Researcher: The target is a bacterial GNAT family N-acetyltransferase: MEKVDLVFDPDNAKAAEYVRDRLSSFNAARTGDEGFYPCNIFLKGEKRETLGGLLGYVWGGWLFVAILWVDEALRGQGHATRLMEAAEDYARQRRCHSAYLDTHSWQARPFYEKRGYELFATLDGFPGEHKKFFLKKKLT

The starting minibinder is: MSEEEEEEEFEAIKEFFREKLDELADKMSQAKNKEDWDALLAEYFDLEEYYSRFYRLKRDPEARRAVFAAALRR

Folding the sequences together gives this model.
């Protein structure tokens, strides 16, 4: 029986890359050439400064939205809706059928629900008395 | 160091964080699989935490320099 040790090493970028590569190869073998496409959309100011953005990707028929942020000075002007609509349109062009995201209980869950996202999971204690919500929407 | 010089330093470091965050976002746009994308997102969040802490220390130049130095060493 081979001896196997657990090593806590948060700074080992080489080992982390190896583990990611092995998982990526395993997944590719199961799904074939399922297309992965980053979906990063930015609001840019006159000096090319980033004033907001959406960071996500499409894969496996789903859009994932990881980050949606708009500068405080630009809020309340429909920019977050513009970013979401652009990402969803891109996902439809890529033949995605659905989108999902997560948001914290202190963030703008009502914003997503107003745009047709529905709660499907909740994590309590994230952190303390707060929760993490997982929402999804059909794009078709 | 004068208050004007401290404000100029704060703005320069703020711009450094914004530039590095933009560089990470550009790398995410070029990621070839979701595993690499997820790793870049983790780096983005890590750097953003340093930036957030730096920003919260706007009125404590010595402490915010320490946060910046820590961000450079990571």
């Amino acid at each position: 029986m081979e001896k196997v040790d657990l090593v806590f090493d948060p700074d080992n970028a080489k080992a982390a890359e190896y583990v990611r590569d092995r998982l990526s190869s395993f997944n590719a073998a199961r799904t074939g050439d399922e297309g992965f496409y980053p979906c990063n959309i930015f609001l840019k100011g006159e000096k090319r400064e980033t004033l907001g953005g959406l960071l996500g990707y499409v894969w496996g028929g789903w859009l994932f939205v990881a980050i949606l942020w708009v500068d405080e000075a630009l809020r309340g002007q429909g920019h977050a809706t513009r970013l979401m609509e652009a990402a969803e349109d891109y996902a439809r062009q890529r033949r995605c059928h659905s989108a999902y995201l997560d948001t914290h209980s202190w963030q703008a869950r009502p914003f997503y629900e107003k745009r047709g996202y529905e709660l499907f999971a909740t994590l309590d204690g994230f952190p303390g008395e707060h929760k993490k919500f997982f929402l999804k929407k059909k794009l078709t | 160091m004068s208050e004007e010089e401290e404000e100029e330093e704060f703005e320069a470091i703020k711009e450094f964080f914004r530039e590095k965050l933009d560089e990470l976002a550009d790398k995410m746009s070029q990621a070839k699989n979701k595993e690499d994308w997820d790793a870049l997102l983790a780096e983005y969040f890590d750097l953003e935490e340093y930036y957030s802490r730096f920003y919260r220390l706007k009125r404590d130049p010595e402490a915010r320099r320490a946060v910046f130095a820590a961000a450079l060493r990571r």

Modeller: All structures and binding outcomes here are predicted, not measured.

Researcher: Suppose the binder has glutamine in place of Arg18, methionine in place of Lys34 and valine in place of Asp38. Lys34 rests against target Phe36, Tyr57 and Trp59; the other two only graze the target. Is it a poorer binder?

Modeller: Yes, a poorer one is predicted, so the starting design remains the current lead. No reliable bound arrangement emerges, and no single mutation can be blamed.

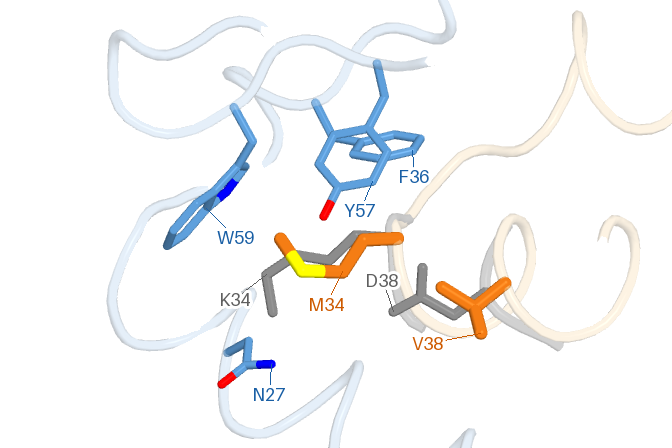
Methionine in place of Lys34 and valine in place of Asp38, with old side chains gray, new ones orange, and target Phe36, Tyr57 and Trp59 blue. In every panel, a dashed line is a polar contact in that particular model; the description keeps to bonds found in a majority of the models.

Researcher: Consider proline in place of Lys34 and tyrosine in place of Trp37, early in the second helix. Trp37 covers a patch including target Phe36, Pro38, Gly56 and Tyr57. Does this raise, lower or preserve binding?

Modeller: It raises predicted binding, and both mutations enter the current lead. Pro34 keeps the lysine's aromatic partners, while Tyr37 covers less but hydrogen-bonds to target Asn40 and the Gly56 backbone. Binder Asp38 also gains a hydrogen bond to target Tyr57. Proline may steady the helix start while the tyrosine hydroxyl satisfies polar groups, though their shares are unknown.

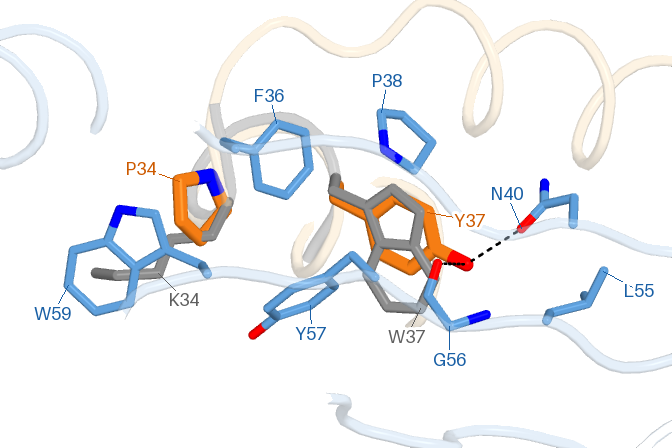
Tyrosine in place of Trp37 and proline in place of Lys34, with target Phe36, Asn40, Gly56 and Tyr57.

Researcher: Binder Leu41, in the second helix, contacts target Ala66 and Ile67. Would alanine in its place be worth keeping?

Modeller: No, predicted binding declines, so leucine stays. Alanine only brushes target Ile67, and in this version of the binder the lost packing apparently goes uncompensated.

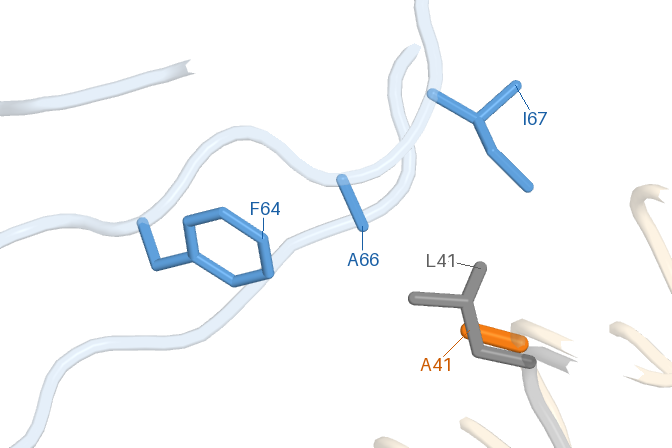
Alanine in place of Leu41, with target Phe64, Ala66 and Ile67.

Researcher: Binder Lys32, in the loop, grazes target Phe36, while Glu48 in the second helix has no steady partner. Do arginine in place of Lys32 and leucine in place of Glu48 make the association less stable?

Modeller: No, computed stability is about the same, and neither is kept. Arginine still only grazes the target and leucine finds no partner, which probably explains it.

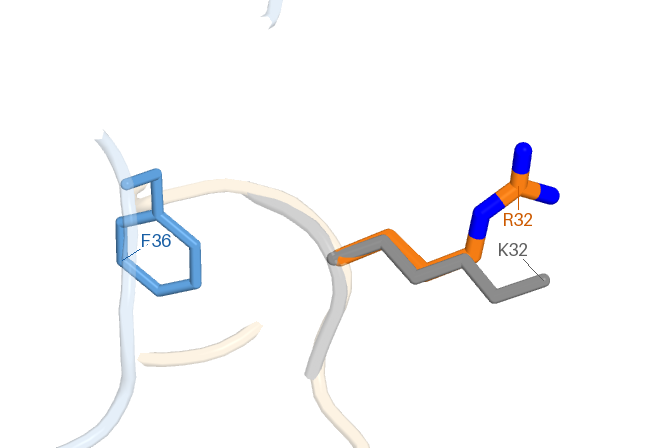
Arginine in place of Lys32, with target Phe36.

Researcher: Take serine in place of Asn33, leucine in place of Glu48 and glutamate in place of Ser52. Only Asn33, in the loop, has a steady partner, hydrogen-bonding to target Ser24. Does the modelled complex tighten or loosen?

Modeller: Neither; it is essentially unchanged, and the current lead stands. Ser33 keeps that bond, Leu48 stays unengaged and Glu52 just reaches target Trp69. Binder Glu35 gains a hydrogen bond to target Ser24, without evident benefit.

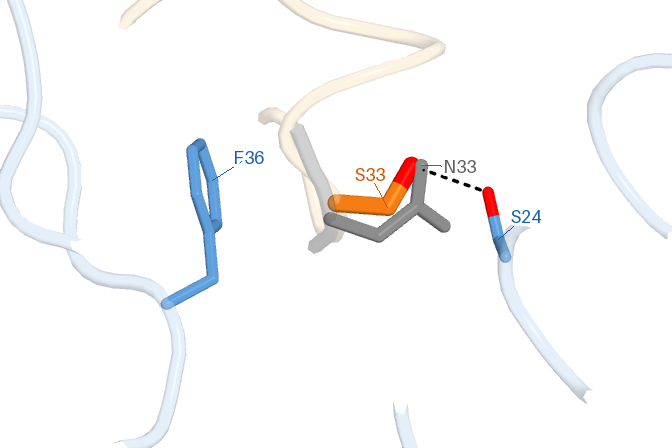
Serine in place of Asn33, with target Ser24 and Phe36.

Researcher: Binder Ser29, in the first helix, hydrogen-bonds to target Asn40. Would alanine in its place, with aspartate in place of the unengaged Glu48, hurt the grip?

Modeller: No, binding is expected to hold steady, and neither is adopted. Ala29 only skims target Pro38 and Asn40, and Asp48 has no partner. The serine's bond seems dispensable.

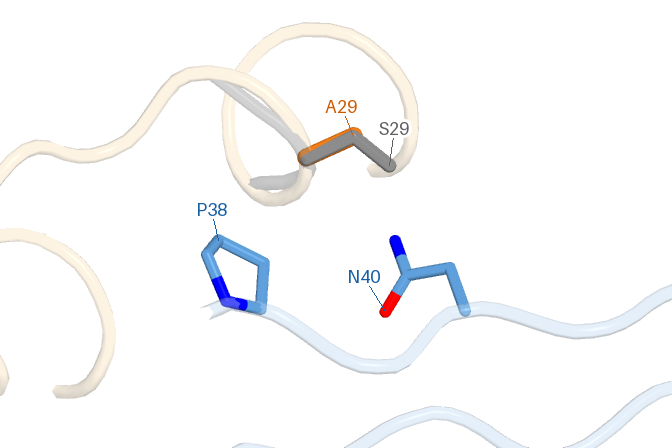
Alanine in place of Ser29, with target Pro38 and Asn40.

Researcher: Suppose the second helix has alanine in place of Phe45, leucine in place of Glu48 and glutamate in place of Ser52. Of these, only Phe45 engages the target, at Ile67. Is this a poorer binder?

Modeller: No, a better one is predicted, and all three join the current lead. Ala45 nearly lets go of target Ile67, but binder Leu48, Tyr51 and Glu52 now lie against target Trp69. Glu52 also hydrogen-bonds to that tryptophan and forms a salt bridge with target Arg75. Leu48 and Glu52 brought no gain in the earlier design retaining Phe45, so removing its bulky ring may let this stretch settle closer.

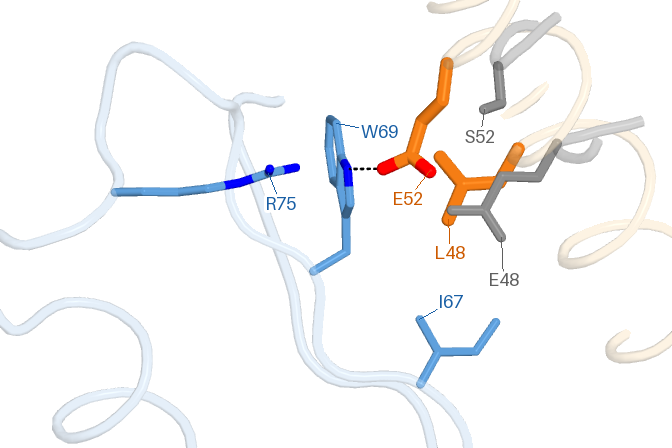
Glutamate in place of Ser52 and leucine in place of Glu48, with target Ile67, Trp69 and Arg75.

Researcher: Consider proline in place of Arg18, which now leans on target Glu49 from the first helix. Does it raise, lower or preserve binding?

Modeller: It lowers predicted binding, so arginine stays. Proline makes no lasting target contact and, lacking a backbone amide hydrogen, may also disturb the helix.

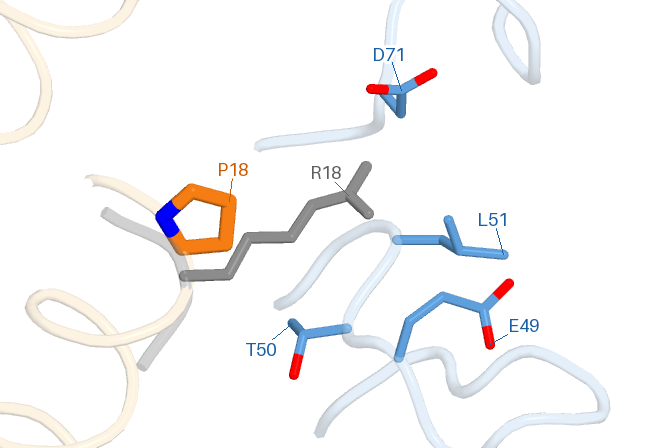
Proline in place of Arg18, with target Glu49 and Thr50.

Researcher: Binder Asn33 now simply rests against target Ser24, and binder Tyr55, in the second helix, has no steady partner. Are serine in place of Asn33 and leucine in place of Tyr55 worth keeping?

Modeller: Yes, predicted binding improves, and both carry forward. Ser33 hydrogen-bonds to target Ser24, while the leucine stays unengaged. Either that bond or an effect within the binder could be responsible.

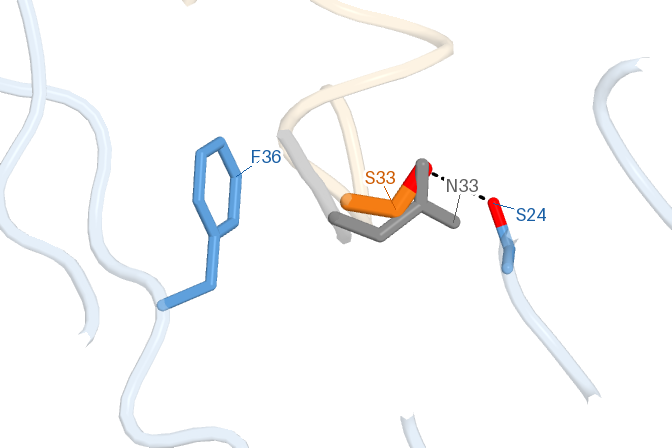
Serine in place of Asn33, with target Ser24 and Phe36.

Researcher: Binder Leu41 still contacts target Ala66 and Ile67. Does alanine in its place make the current lead's association less stable?

Modeller: No, the modelled association becomes more stable, and alanine is kept. It hardly reaches those residues, but binder Tyr37 gains packing against target Leu55, binder Asp38 does so against target Tyr57, and binder Ala25 recovers a backbone hydrogen bond to target Asn40. The same mutation hurt earlier, so the intervening changes may allow a smaller side chain to seat its neighbours better.

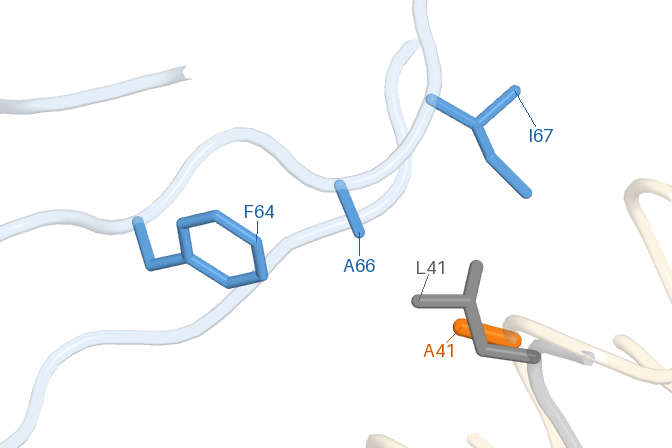
Alanine in place of Leu41, with target Phe64, Ala66 and Ile67.

Researcher: Take arginine in place of Lys32, which grazes target Phe36, and methionine in place of Asp38, which touches and hydrogen-bonds to target Tyr57. Does the modelled complex tighten or loosen?

Modeller: Neither, so the current lead stands. Arg32 remains peripheral. Met38 spreads across target Tyr57, Phe64 and Ala66, but the aspartate's hydrogen bond disappears, as does binder Ser29's. Added packing may offset the polar losses.

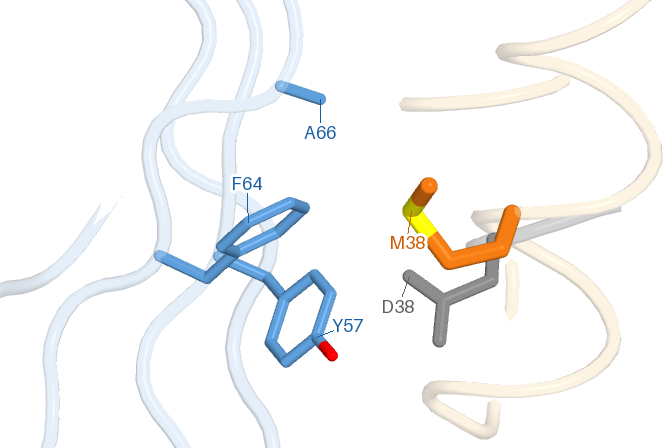
Methionine in place of Asp38, with target Tyr57, Phe64 and Ala66.

Researcher: Binder Asp22, in the first helix, hydrogen-bonds to target Thr50, and binder Tyr37 to target Asn40 and Gly56. Would serine in place of Asp22 and methionine in place of Tyr37 hurt the grip?

Modeller: Yes, predicted binding weakens greatly, and both are dropped. Ser22 has no steady contact. Met37 still touches target Phe36, Gly56 and Tyr57, but covers less and makes neither hydrogen bond. Losses at either position could contribute.

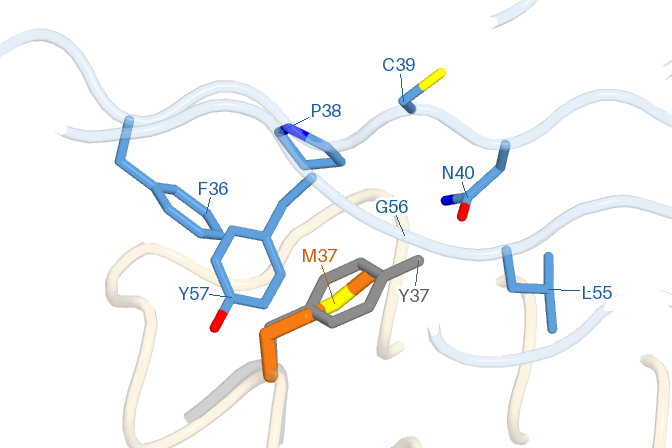
Methionine in place of Tyr37, with target Phe36, Asn40, Gly56 and Tyr57.

Researcher: Suppose arginine in place of Lys32, at the fringe of target Phe36, is the only mutation. Is the binder poorer?

Modeller: No, it is predicted to be about as good, and lysine stays. Arginine's contact is equally marginal. Binder Ser29 loses its hydrogen bond and binder Arg56 nears the like-charged target Arg75, apparently at little cost.

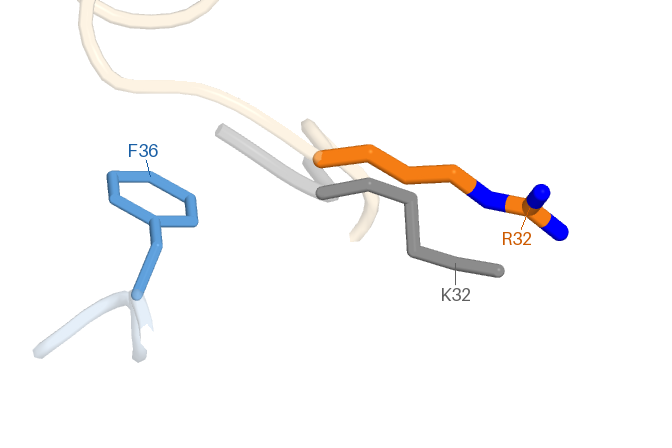
Arginine in place of Lys32, with target Phe36.

Researcher: Consider restoring asparagine in place of Ser33, which hydrogen-bonds to target Ser24. Does that raise, lower or preserve binding?

Modeller: It preserves predicted binding, and serine stays. Asparagine makes the same bond and adds some packing. This suggests the earlier gain owed more to leucine in place of binder Tyr55, though target contacts do not explain why.

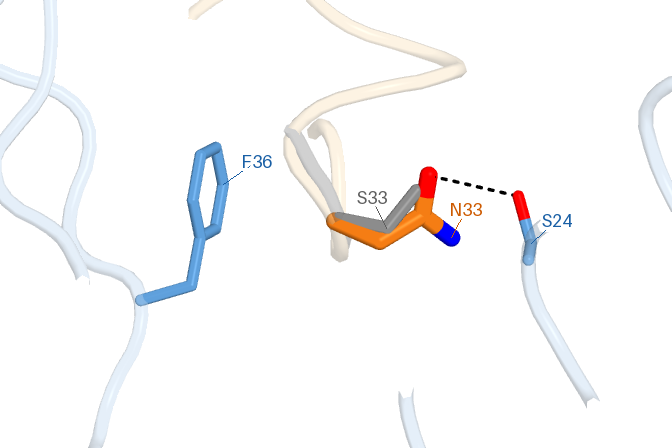
Asparagine in place of Ser33, with target Ser24 and Phe36.

Researcher: Binder Ala31 skims target Phe36 and Pro38 from the loop, while binder Tyr37 lies against both and makes its hydrogen bonds. Are lysine in place of Ala31 and leucine in place of Tyr37 worth keeping?

Modeller: No, predicted binding declines sharply. Lys31 only brushes the surface. Leu37 retains target Phe36, Pro38 and Tyr57, but has no hydroxyl for Asn40 or Gly56. Losing tyrosine is the likelier cause, although the lysine cannot be excluded.

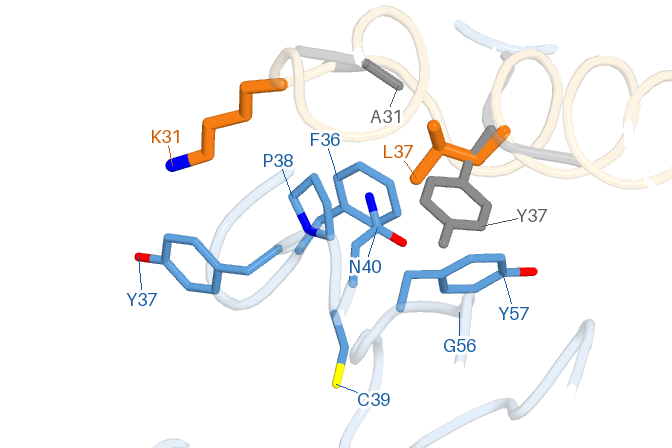
Leucine in place of binder Tyr37 and lysine in place of Ala31, with target Phe36, Pro38, Asn40 and Tyr57.

Researcher: Binder Pro34 meets target Phe36, Tyr57 and Trp59, beside the patch held by binder Tyr37. Do lysine in place of Pro34 and tryptophan in place of Tyr37 make the association less stable?

Modeller: Yes, far less stable in the prediction, so the current lead stands. These original residues cover much the same surface, but the hydrogen bonds from binder positions 25, 37 and 38 vanish. Bulk alone seems unable to replace the proline and tyrosine pairing.

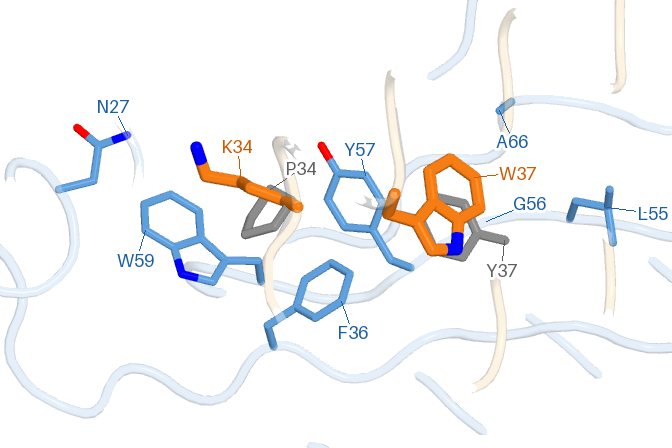
Tryptophan in place of Tyr37 and lysine in place of Pro34, with target Phe36, Gly56, Tyr57 and Trp59.

Researcher: Binder Glu35, early in the second helix, touches target Leu23 and hydrogen-bonds to Ser24 and Asn27. Does glutamine in its place tighten or loosen the modelled complex?

Modeller: Neither, and glutamate stays. Glutamine loses those bonds but lies along target Arg20, Leu23 and Ser24, so the charge appears unnecessary.

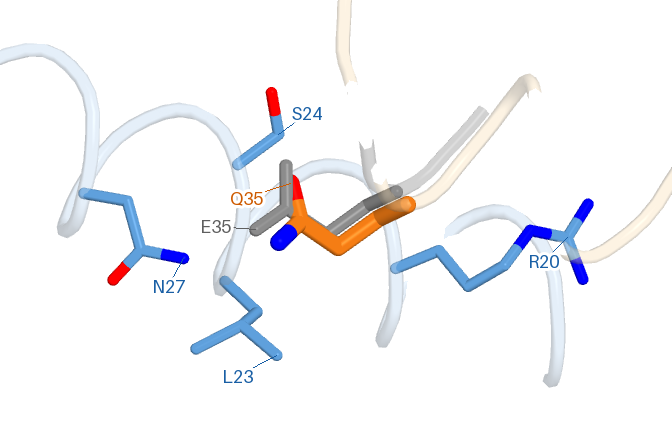
Glutamine in place of Glu35, with target Arg20, Leu23, Ser24 and Asn27.

Researcher: Binder Ser29 bonds to target Asn40, and binder Ala31 skims target Phe36 and Pro38. Would alanine in place of Ser29 and leucine in place of Ala31 hurt the grip?

Modeller: No, predicted binding holds steady, and neither is adopted. Both make only glancing contacts. Binder positions 25 and 29 lose their hydrogen bonds to target Asn40, suggesting these are expendable while binder Tyr37 keeps its own.

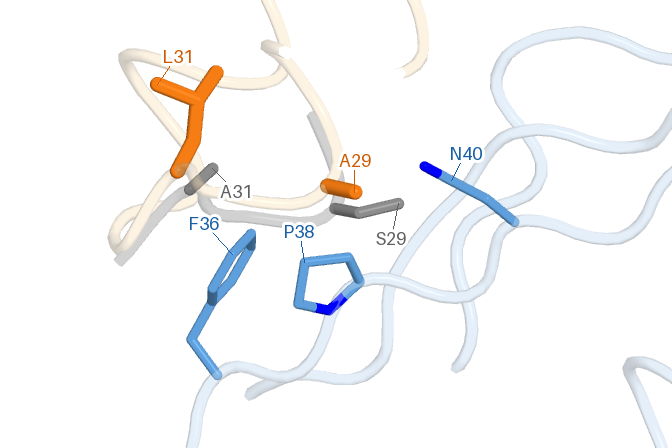
Alanine in place of Ser29 and leucine in place of Ala31, with target Phe36, Pro38 and Asn40.

Researcher: Which design is best overall?

Modeller: The current lead, carrying Ser33, Pro34, Tyr37, Ala41, Ala45, Leu48, Glu52 and Leu55. It is predicted to bind far better than the start, with a confidently modelled interface. Its sequence is: MSEEEEEEEFEAIKEFFREKLDELADKMSQAKSPEDYDALAAEYADLLEYYERFLRLKRDPEARRAVFAAALRR

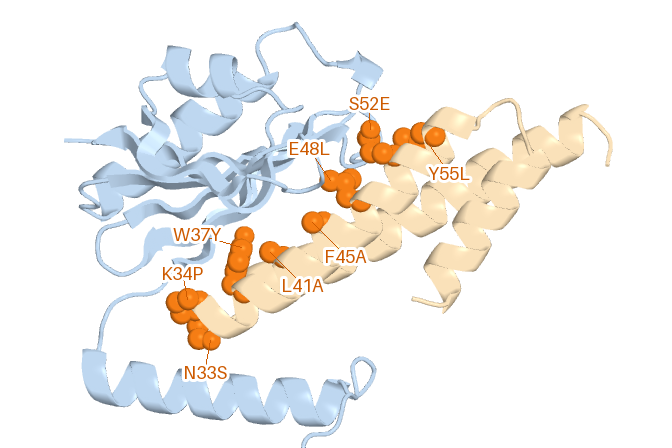
The final complex, with the target pale blue, the binder pale orange and side chains that differ from the start as orange spheres.

Researcher: What does this target want from a binder?

Modeller: The predictions favor proline at binder position 34 paired with tyrosine at 37. Proline meets target Phe36, Tyr57 and Trp59, while tyrosine combines ring packing with hydrogen bonds to target Asn40 and the Gly56 backbone. They also favor leucine at binder position 48 against target Trp69 and glutamate at 52 reaching target Trp69 and Arg75, together with a small residue at binder position 45. Leucine at binder position 55 may help indirectly, and alanine at 41 is favored only in the remodelled second helix.

Binder position 33 accepts serine or asparagine, and 29, 31, 32, 35 and 38 show some tolerance. The predictions argue against proline at 18, and against giving up Tyr37: every design replacing it fares far worse, though each also carries a second mutation.